# Side-chain edits in a minibinder for a PadR-domain protein

The target, a transcription regulator PadR N-terminal domain-containing protein: MDTTQMLKGLLEGCILKIIQKKTVYGYEMITLLSTYGLNMVSEGSIYPILLKLQKQQLILGEMRPSSEGPKRKYYTLTPSGEAYLQQFEKQWTVISTGVNNIIEKENEG

The starting binder, 69 residues long: GPEIDRRLLIKFLKLFAQAYEEAEDDESLAAGIRNLIQQVQRMHANGEMSEKAAKRLIRFFNYVLELLQ

Folding the sequences together gives this model.
Amino acid sequence: MDTTQMLKGLLEGCILKIIQKKTVYGYEMITLLSTYGLNMVSEGSIYPILLKLQKQQLILGEMRPSSEGPKRKYYTLTPSGEAYLQQFEKQWTVISTGVNNIIEKENEG
Amino acid sequence: GPEIDRRLLIKFLKLFAQAYEEAEDDESLAAGIRNLIQQVQRMHANGEMSEKAAKRLIRFFNYVLELLQ
């Protein structure tokens, strides 16, 4: 199993979290994911996810001027998106704690 | 060859990303994607792209068109 397979269930949550922290557009999001060590994410995976989240009304995409004037599509969370993210963070905390405890069980020995 | 196919896949995914960022609505995005499909078909017809790479790109673009519906 490669890292990409493990990540598929988590990318939506990661993307929602980045959007919560900062209003961003798609190219910025790829760059930000890379700075967190998720550099296996590309245009072919991120934009279909953004479209899905928008169609599910978890995010809102709006065309806005950028610093040079060309419009870009920026994303913000909807109230449903905030609620979904909150549940994701709770679930991830439980799962990641359990997995880390199993992997690191020798630390208590 | 496989190296040329990989470079073309990356090229078209970057063109897709640009079309996505520039589109003001779903209709203009769909039009941009259909234009990309036509470009892939032309390159394949001209021998500039393998059938395997063309089919993969068209399958991906059709998937995105389905998401827009």

The target's site comprised helical residues Gly26, Tyr27, Glu43, Gly44, Tyr47, Pro48, Leu51, Lys52 and Lys55, bordered by Met63, Arg72 and Lys73 in strands and Tyr25, Pro70 and Lys71 in loops. The binder approached it mainly with its first and third helices.

Every structure described here, and every gain, loss or neutral effect, was computed rather than measured. Each step edited the binder and compared it with the baseline, the best design up to that point.

Step 1. Arginine was put in place of Glu22, a first-helix residue that only grazed the target's Met63. Introduced into the binder, the edit gave a predicted affinity that was roughly conserved, and it was not kept. Arginine grazed Met63 too, while the binder's Glu21 stopped packing on the target's Tyr25. Charge seemed to matter little at this peripheral position.

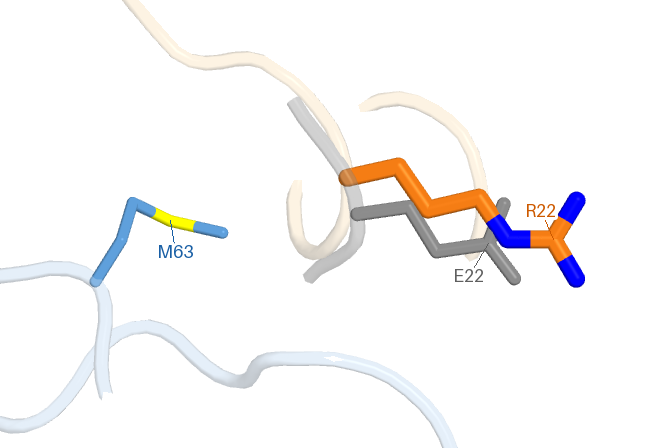
Arginine in place of Glu22 near the target's Met63, with the old side chain gray, the new one orange and target residues blue. In every panel, a dashed line is a polar contact in that particular model; the description keeps to bonds found in a majority of the models.

Step 2. Proline replaced Glu24, in a loop brushing the target's Met63 and Lys71, and arginine replaced the binder's Lys52, which had no lasting target contact. The modelled interface after these edits was plausibly more stable, and both entered the baseline. Proline brushed only Met63, and arginine found no steady partner. The contacts did not explain the gain, though proline may have stiffened the loop.

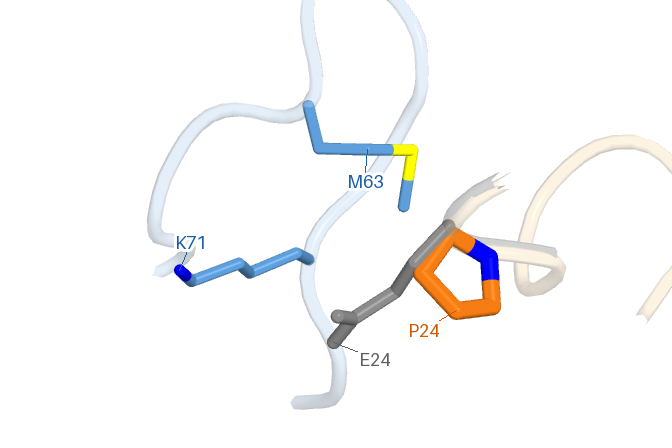
Proline in place of Glu24, with the target's Met63 and Lys71.

Step 3. Serine was put in place of Phe60, whose ring lay in the third helix against the target's Gly44 and Pro48. Following this edit, the binder was predicted to bind less tightly, and phenylalanine stayed. No reliable bound structure emerged. Glycine and proline offer a shallow surface that a broad ring can cover, and small, polar serine probably left it bare.

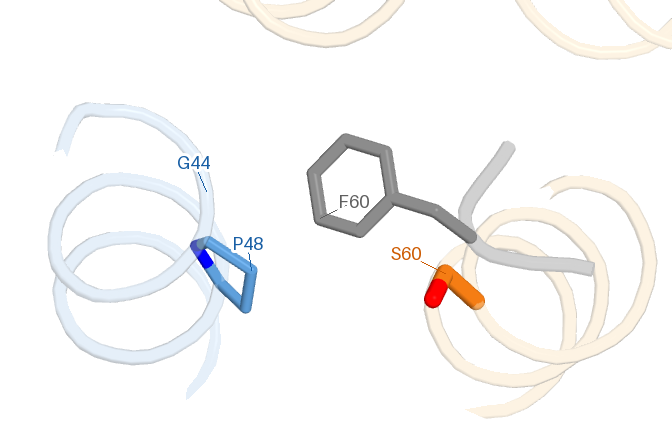
Serine in place of Phe60, with the target's Gly44 and Pro48.

Step 4. Arginine replaced Ala17, which nestled against the target's Tyr27, Glu43 and Tyr47, and glutamate replaced Leu67, which packed on the target's Pro48, Leu51 and Lys52. Together they gave a predicted affinity that was compromised, and were dropped. The binder's placement became uncertain. Despite opposite charges nearby, arginine may have been too bulky, or glutamate too polar for a leucine's contacts.

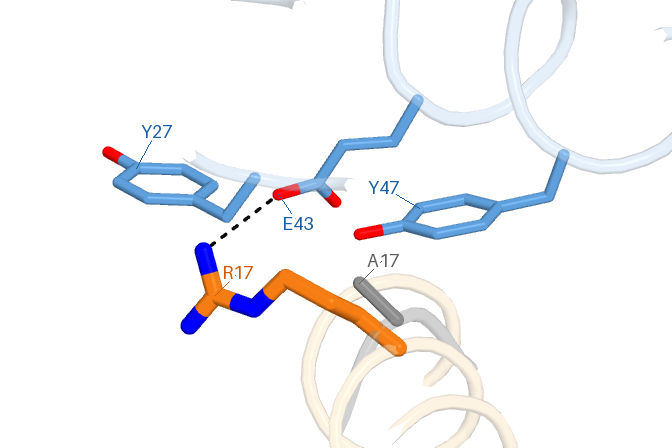
Arginine in place of Ala17, with the target's Tyr27, Glu43 and Tyr47.

Step 5. Aspartate replaced Ala23, a loop residue skimming the target's Met63 and Lys73, and glutamate replaced Leu29, a second-helix residue without steady target contact. The modelled interface was plausibly less stable, so the baseline stood. No dependable complex resulted, and such faint original contacts offered little explanation. Losing the leucine might have disturbed the binder's own fold.

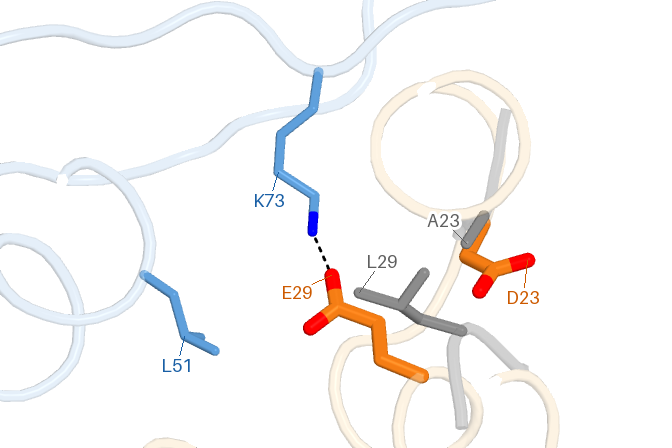
Aspartate in place of Ala23 and glutamate in place of Leu29, with the target's Leu51 and Lys73.

Step 6. Aspartate went in place of Ala17, beside the target's Tyr27, Glu43 and Tyr47. Tryptophan replaced Tyr20, which packed on that same Tyr47 and hydrogen-bonded to the target's Tyr75. This binder was expected to bind less tightly and was set aside. Its position on the target was unresolved. Repulsion from Glu43 or crowding by the larger ring could each have contributed.

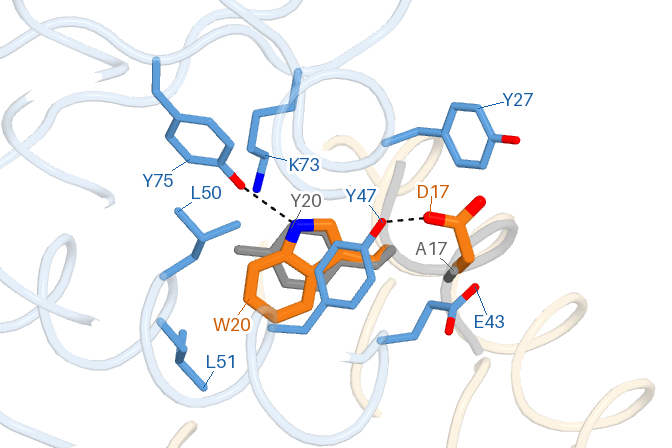
Aspartate in place of Ala17 and tryptophan in place of Tyr20, with target residues including Glu43, Tyr47 and Tyr75.

Step 7. Tyrosine replaced Glu21, which packed on the target's Tyr27 and Tyr47 and hydrogen-bonded to Tyr47 and the backbone of Gly26 and Tyr27. Tryptophan replaced Glu22, at the fringe near the target's Met63. Predicted affinity was severely compromised, and neither edit was kept. No trustworthy complex formed in the model. A carboxylate is well suited to accepting hydrogen bonds from backbone amides, so losing Glu21 was the likelier cause.

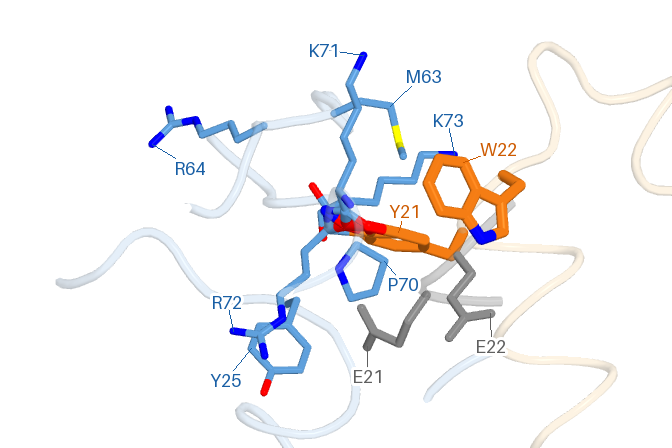
Tyrosine in place of Glu21 and tryptophan in place of Glu22, with target residues including Tyr25, Met63 and Lys73.

Step 8. Methionine replaced Phe16, which leaned on the target's Tyr47, and serine replaced Ala17, which touched the target's Tyr27, Glu43 and Tyr47. The modelled interface was plausibly far less stable, and the pair was discarded. The binder could not be placed reliably. Loss of the rigid aromatic ring was a possible cause, although the edits were not tested separately.

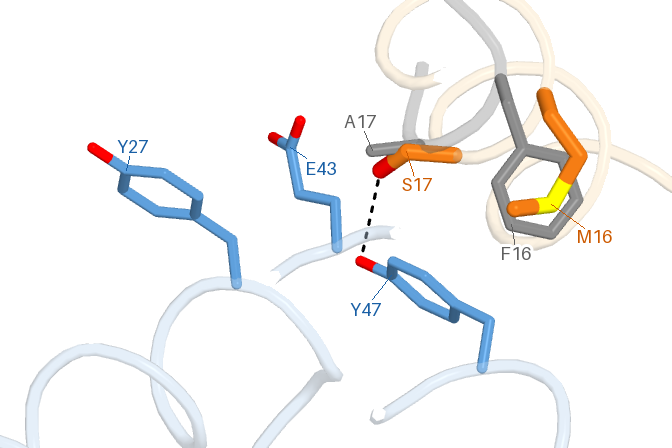
Methionine in place of Phe16 and serine in place of Ala17, with the target's Tyr27, Glu43 and Tyr47.

Step 9. Tryptophan replaced Phe16, against the target's Tyr47, and leucine replaced Glu21, the hydrogen-bond partner of the target's Gly26, Tyr27 and Tyr47. Following these edits, the binder was predicted to bind much less tightly, leaving the baseline unchanged. Its arrangement on the target was doubtful. Leucine's side chain cannot hydrogen-bond, which probably left the target's polar groups unsatisfied, and tryptophan may also have fitted poorly.

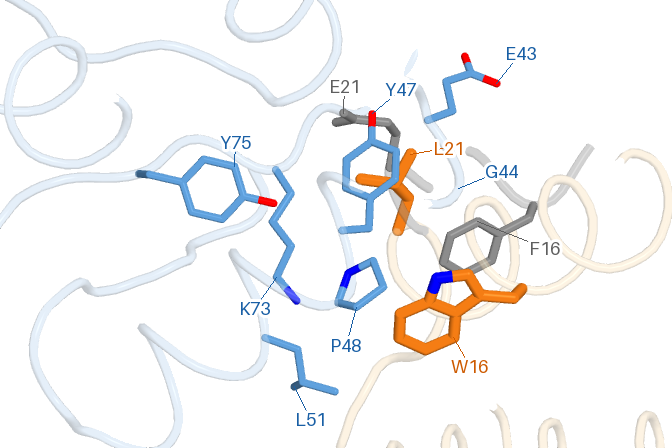
Tryptophan in place of Phe16 and leucine in place of Glu21, with target residues including Glu43, Tyr47 and Lys73.

Step 10. Lysine replaced Ala23, which skimmed the target's Met63 and Lys73, and phenylalanine replaced the binder's Tyr63, lightly touching the target's Pro48 and Lys52. The computed affinity was compromised, and both edits were abandoned. No convincing complex was obtained, and the slight original contacts did not reveal why. Added positive charge near Lys73 and the missing hydroxyl were both candidates.

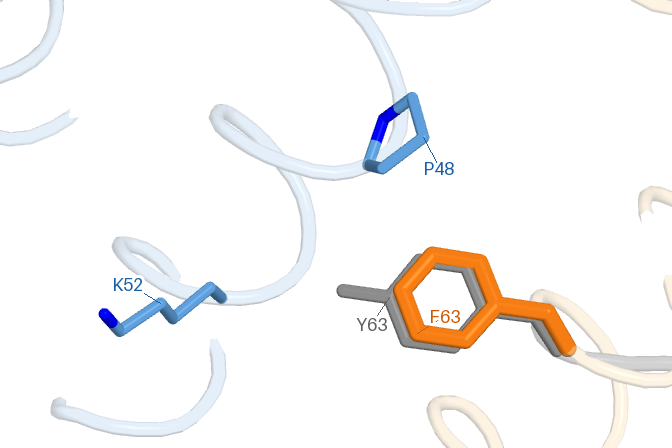
Phenylalanine in place of the binder's Tyr63, with the target's Pro48 and Lys52.

Step 11. Leucine replaced Ala17, set against the target's Tyr27, Glu43 and Tyr47, and arginine replaced the binder's Tyr63, at the edge of the target's Pro48 and Lys52. The modelled interface was plausibly much less stable, so the baseline remained. The binding geometry was indeterminate. Leucine may have overfilled the alanine's niche, while arginine could have repelled Lys52.

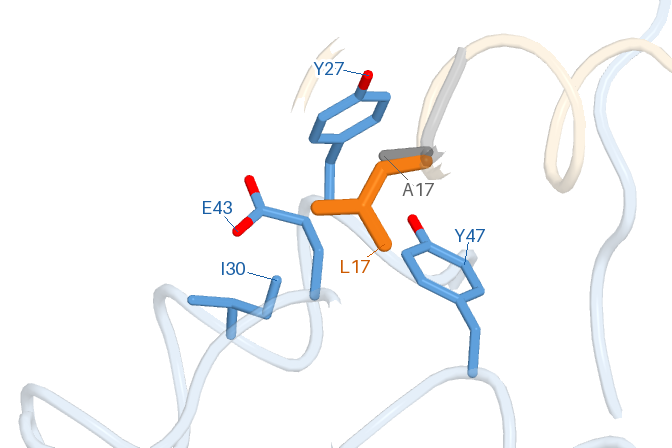
Leucine in place of Ala17, laid onto the earlier design's pose, with target residues including Tyr27, Glu43 and Tyr47.

Step 12. Aspartate was put in place of Glu21, shortening the side chain that hydrogen-bonded to the target's Gly26, Tyr27 and Tyr47. The binder was predicted to bind much more tightly and became the baseline. Aspartate kept those bonds, packed on the target's Tyr25, Tyr47 and Arg72, and added a backbone-to-backbone hydrogen bond with its Lys73. The binder's Tyr20 lost its bond to the target's Tyr75. The shorter, less flexible side chain probably held the same carboxylate in place at less cost.

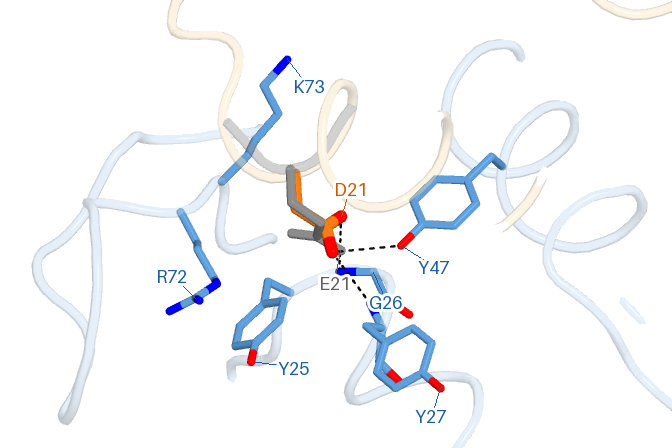
Aspartate in place of Glu21, with the target's Tyr25, Gly26, Tyr27, Tyr47, Arg72 and Lys73.

Step 13. Methionine replaced Phe16, on the target's Tyr47, and leucine replaced Phe60, on the target's Gly44 and Pro48. The resulting predicted affinity was heavily compromised, and both rings were retained. Methionine packed on the target's Glu43 and Tyr47, but leucine scarcely reached Gly44 and Pro48. The binder's Tyr20 gained contacts with the target's Leu50 and Tyr75, while its Leu68 lost a backbone hydrogen bond to the target's Lys55. With step 3, this suggested that position 60 needed a broad side chain, though methionine may have shared the blame.

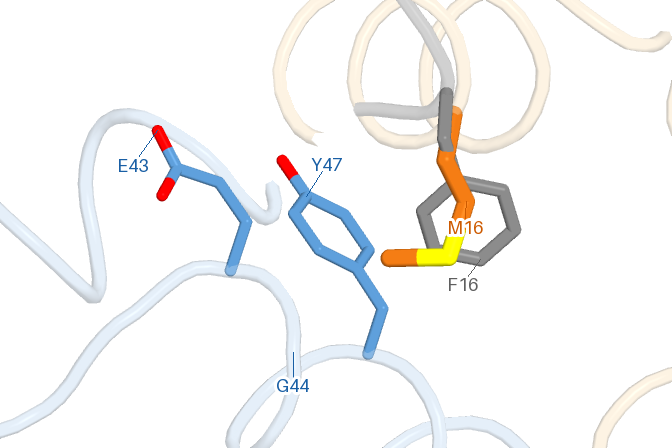
Methionine in place of Phe16, with the target's Glu43, Gly44 and Tyr47.

Step 14. Glutamate replaced Tyr20, which packed on the target's Tyr47 and hydrogen-bonded to its Leu51 backbone. Glutamine replaced Leu67, on the target's Pro48, Leu51 and Lys52. The modelled interface was plausibly far less stable, and the edits were rejected. No dependable structure of the complex emerged. Both edits put polar groups against largely nonpolar surface, where shedding water was probably poorly repaid.

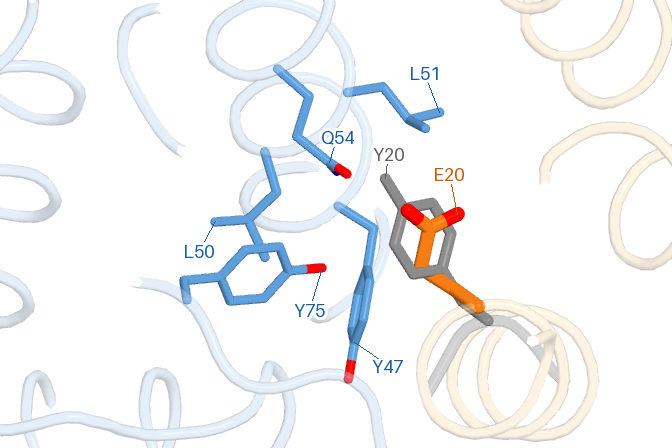
Glutamate in place of Tyr20, with target residues including Tyr47, Leu51 and Tyr75.

Step 15. Leucine replaced Ala17, now packed on the target's Tyr47, and tryptophan replaced Ala23, close to the target's Met63 and Lys73. This binder was expected to bind far less tightly and went no further. Its placement was again unreliable. As in steps 4 and 11, bulk at position 17 accompanied a loss, hinting at limited room, although tryptophan could also have crowded the loop.

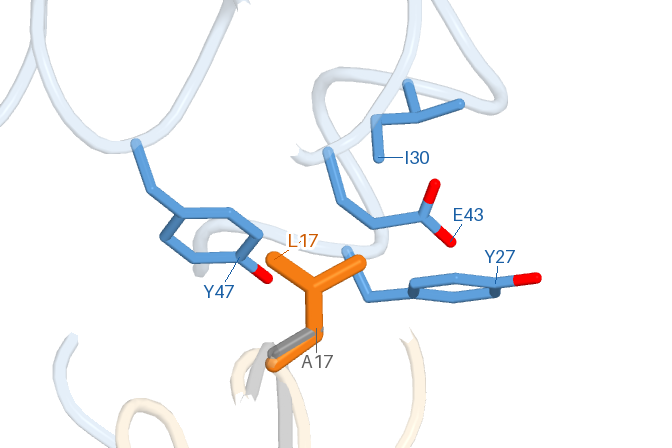
Leucine in place of Ala17, laid onto the earlier design's pose, with the target's Tyr27, Ile30, Glu43 and Tyr47.

Step 16. Tyrosine replaced Asp21, which hydrogen-bonded to the target's Gly26, Tyr27, Tyr47 and Lys73, and methionine replaced Leu67, on the target's Pro48, Leu51 and Lys52. Predicted affinity was greatly compromised, and the baseline held. The model gave no firm binding arrangement. Methionine preserved nonpolar character, so removal of the carboxylate was the stronger suspect, as in steps 7 and 9.

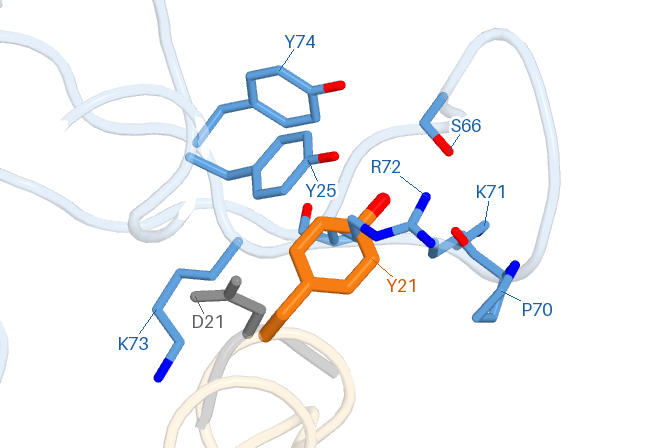
Tyrosine in place of Asp21, laid onto the earlier design's pose, with target residues including Tyr25, Arg72 and Lys73.

Step 17. Serine replaced Ala17 and methionine replaced Tyr20. Both old residues packed on the target's Tyr47, and the tyrosine also hydrogen-bonded to the target's Leu51 backbone. The modelled interface was plausibly more stable, and both edits were carried forward. Serine stayed against Tyr47, while methionine packed on Tyr47 and Leu51. The binder's Gln69 gained a backbone hydrogen bond to the target's Lys55, as its Asp26 lost a salt bridge there. Flexible methionine may have suited the nonpolar surface, though neither edit was isolated. Serine's acceptance here cast more suspicion on the loss of Phe16 in step 8.

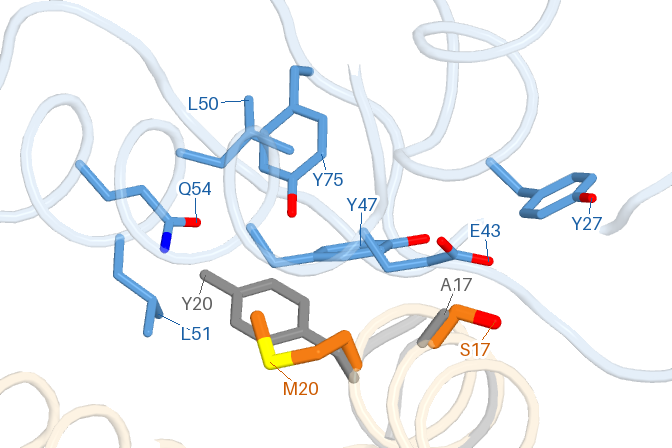
Serine in place of Ala17 and methionine in place of Tyr20, with target residues including Tyr47 and Leu51.

Step 18. Glutamate was put back in place of Asp21, which packed on the target's Tyr25 and Tyr47 and hydrogen-bonded to its Gly26, Tyr27, Tyr47 and Lys73. The binder was predicted to bind much less tightly, and aspartate stayed. Glutamate kept all those contacts and added packing on Gly26 and Tyr27, while the binder's Ser17 reached the target's Glu43. However, the binder's Tyr63 and Leu67 lost contact with the target's Lys52. The extra length may have shifted the binder, a reading consistent with step 12.

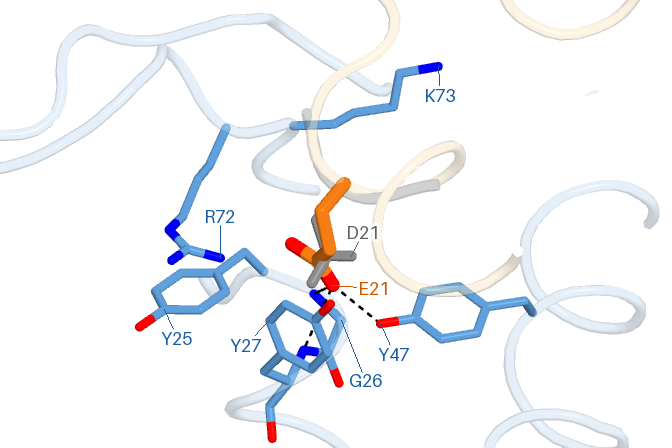
Glutamate in place of Asp21, with the target's Tyr25, Gly26, Tyr27, Tyr47, Arg72 and Lys73.

The best design overall came from step 17 and carried Ser17, Met20, Asp21, Pro24 and Arg52. It was predicted to bind far better than the starting binder, with a confidently modelled interface.

Its sequence: GPEIDRRLLIKFLKLFSQAMDEAPDDESLAAGIRNLIQQVQRMHANGEMSERAAKRLIRFFNYVLELLQ

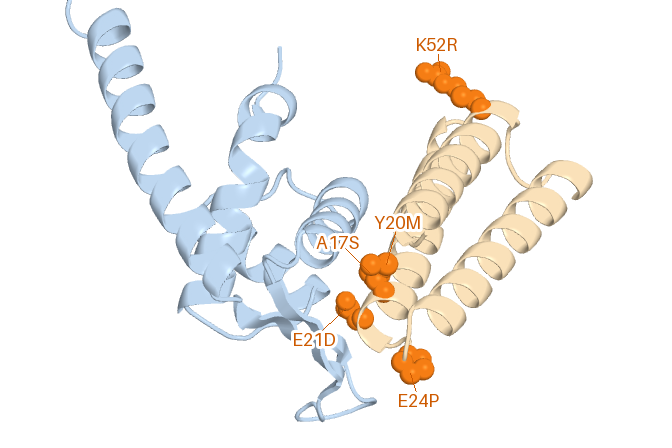
The final complex, with the target pale blue, the binder pale orange and side chains that differ from the start as orange spheres.

The predictions favored, above all, a short carboxylate at binder position 21, hydrogen-bonded to the target's Tyr47 and the backbone of its Gly26 and Tyr27. Aspartate clearly outperformed glutamate in both direct comparisons. Around that target tyrosine they favored phenylalanine at binder position 16, a small residue at 17, and methionine at 20, which also reached the target's Leu51.

On the binder's third helix, they favored Phe60 over the target's Gly44 and Pro48, Tyr63 packed on its Pro48 and hydrogen-bonded to its Lys52, and Leu67 and Leu68 against its Leu51. They disfavored shrinking the binder's Phe60, removing the carboxylate at 21, bulk or charge at 17, and strongly polar residues at 20 or 67. Most of those warnings rested on paired edits and were less certain than the modelled preference for aspartate.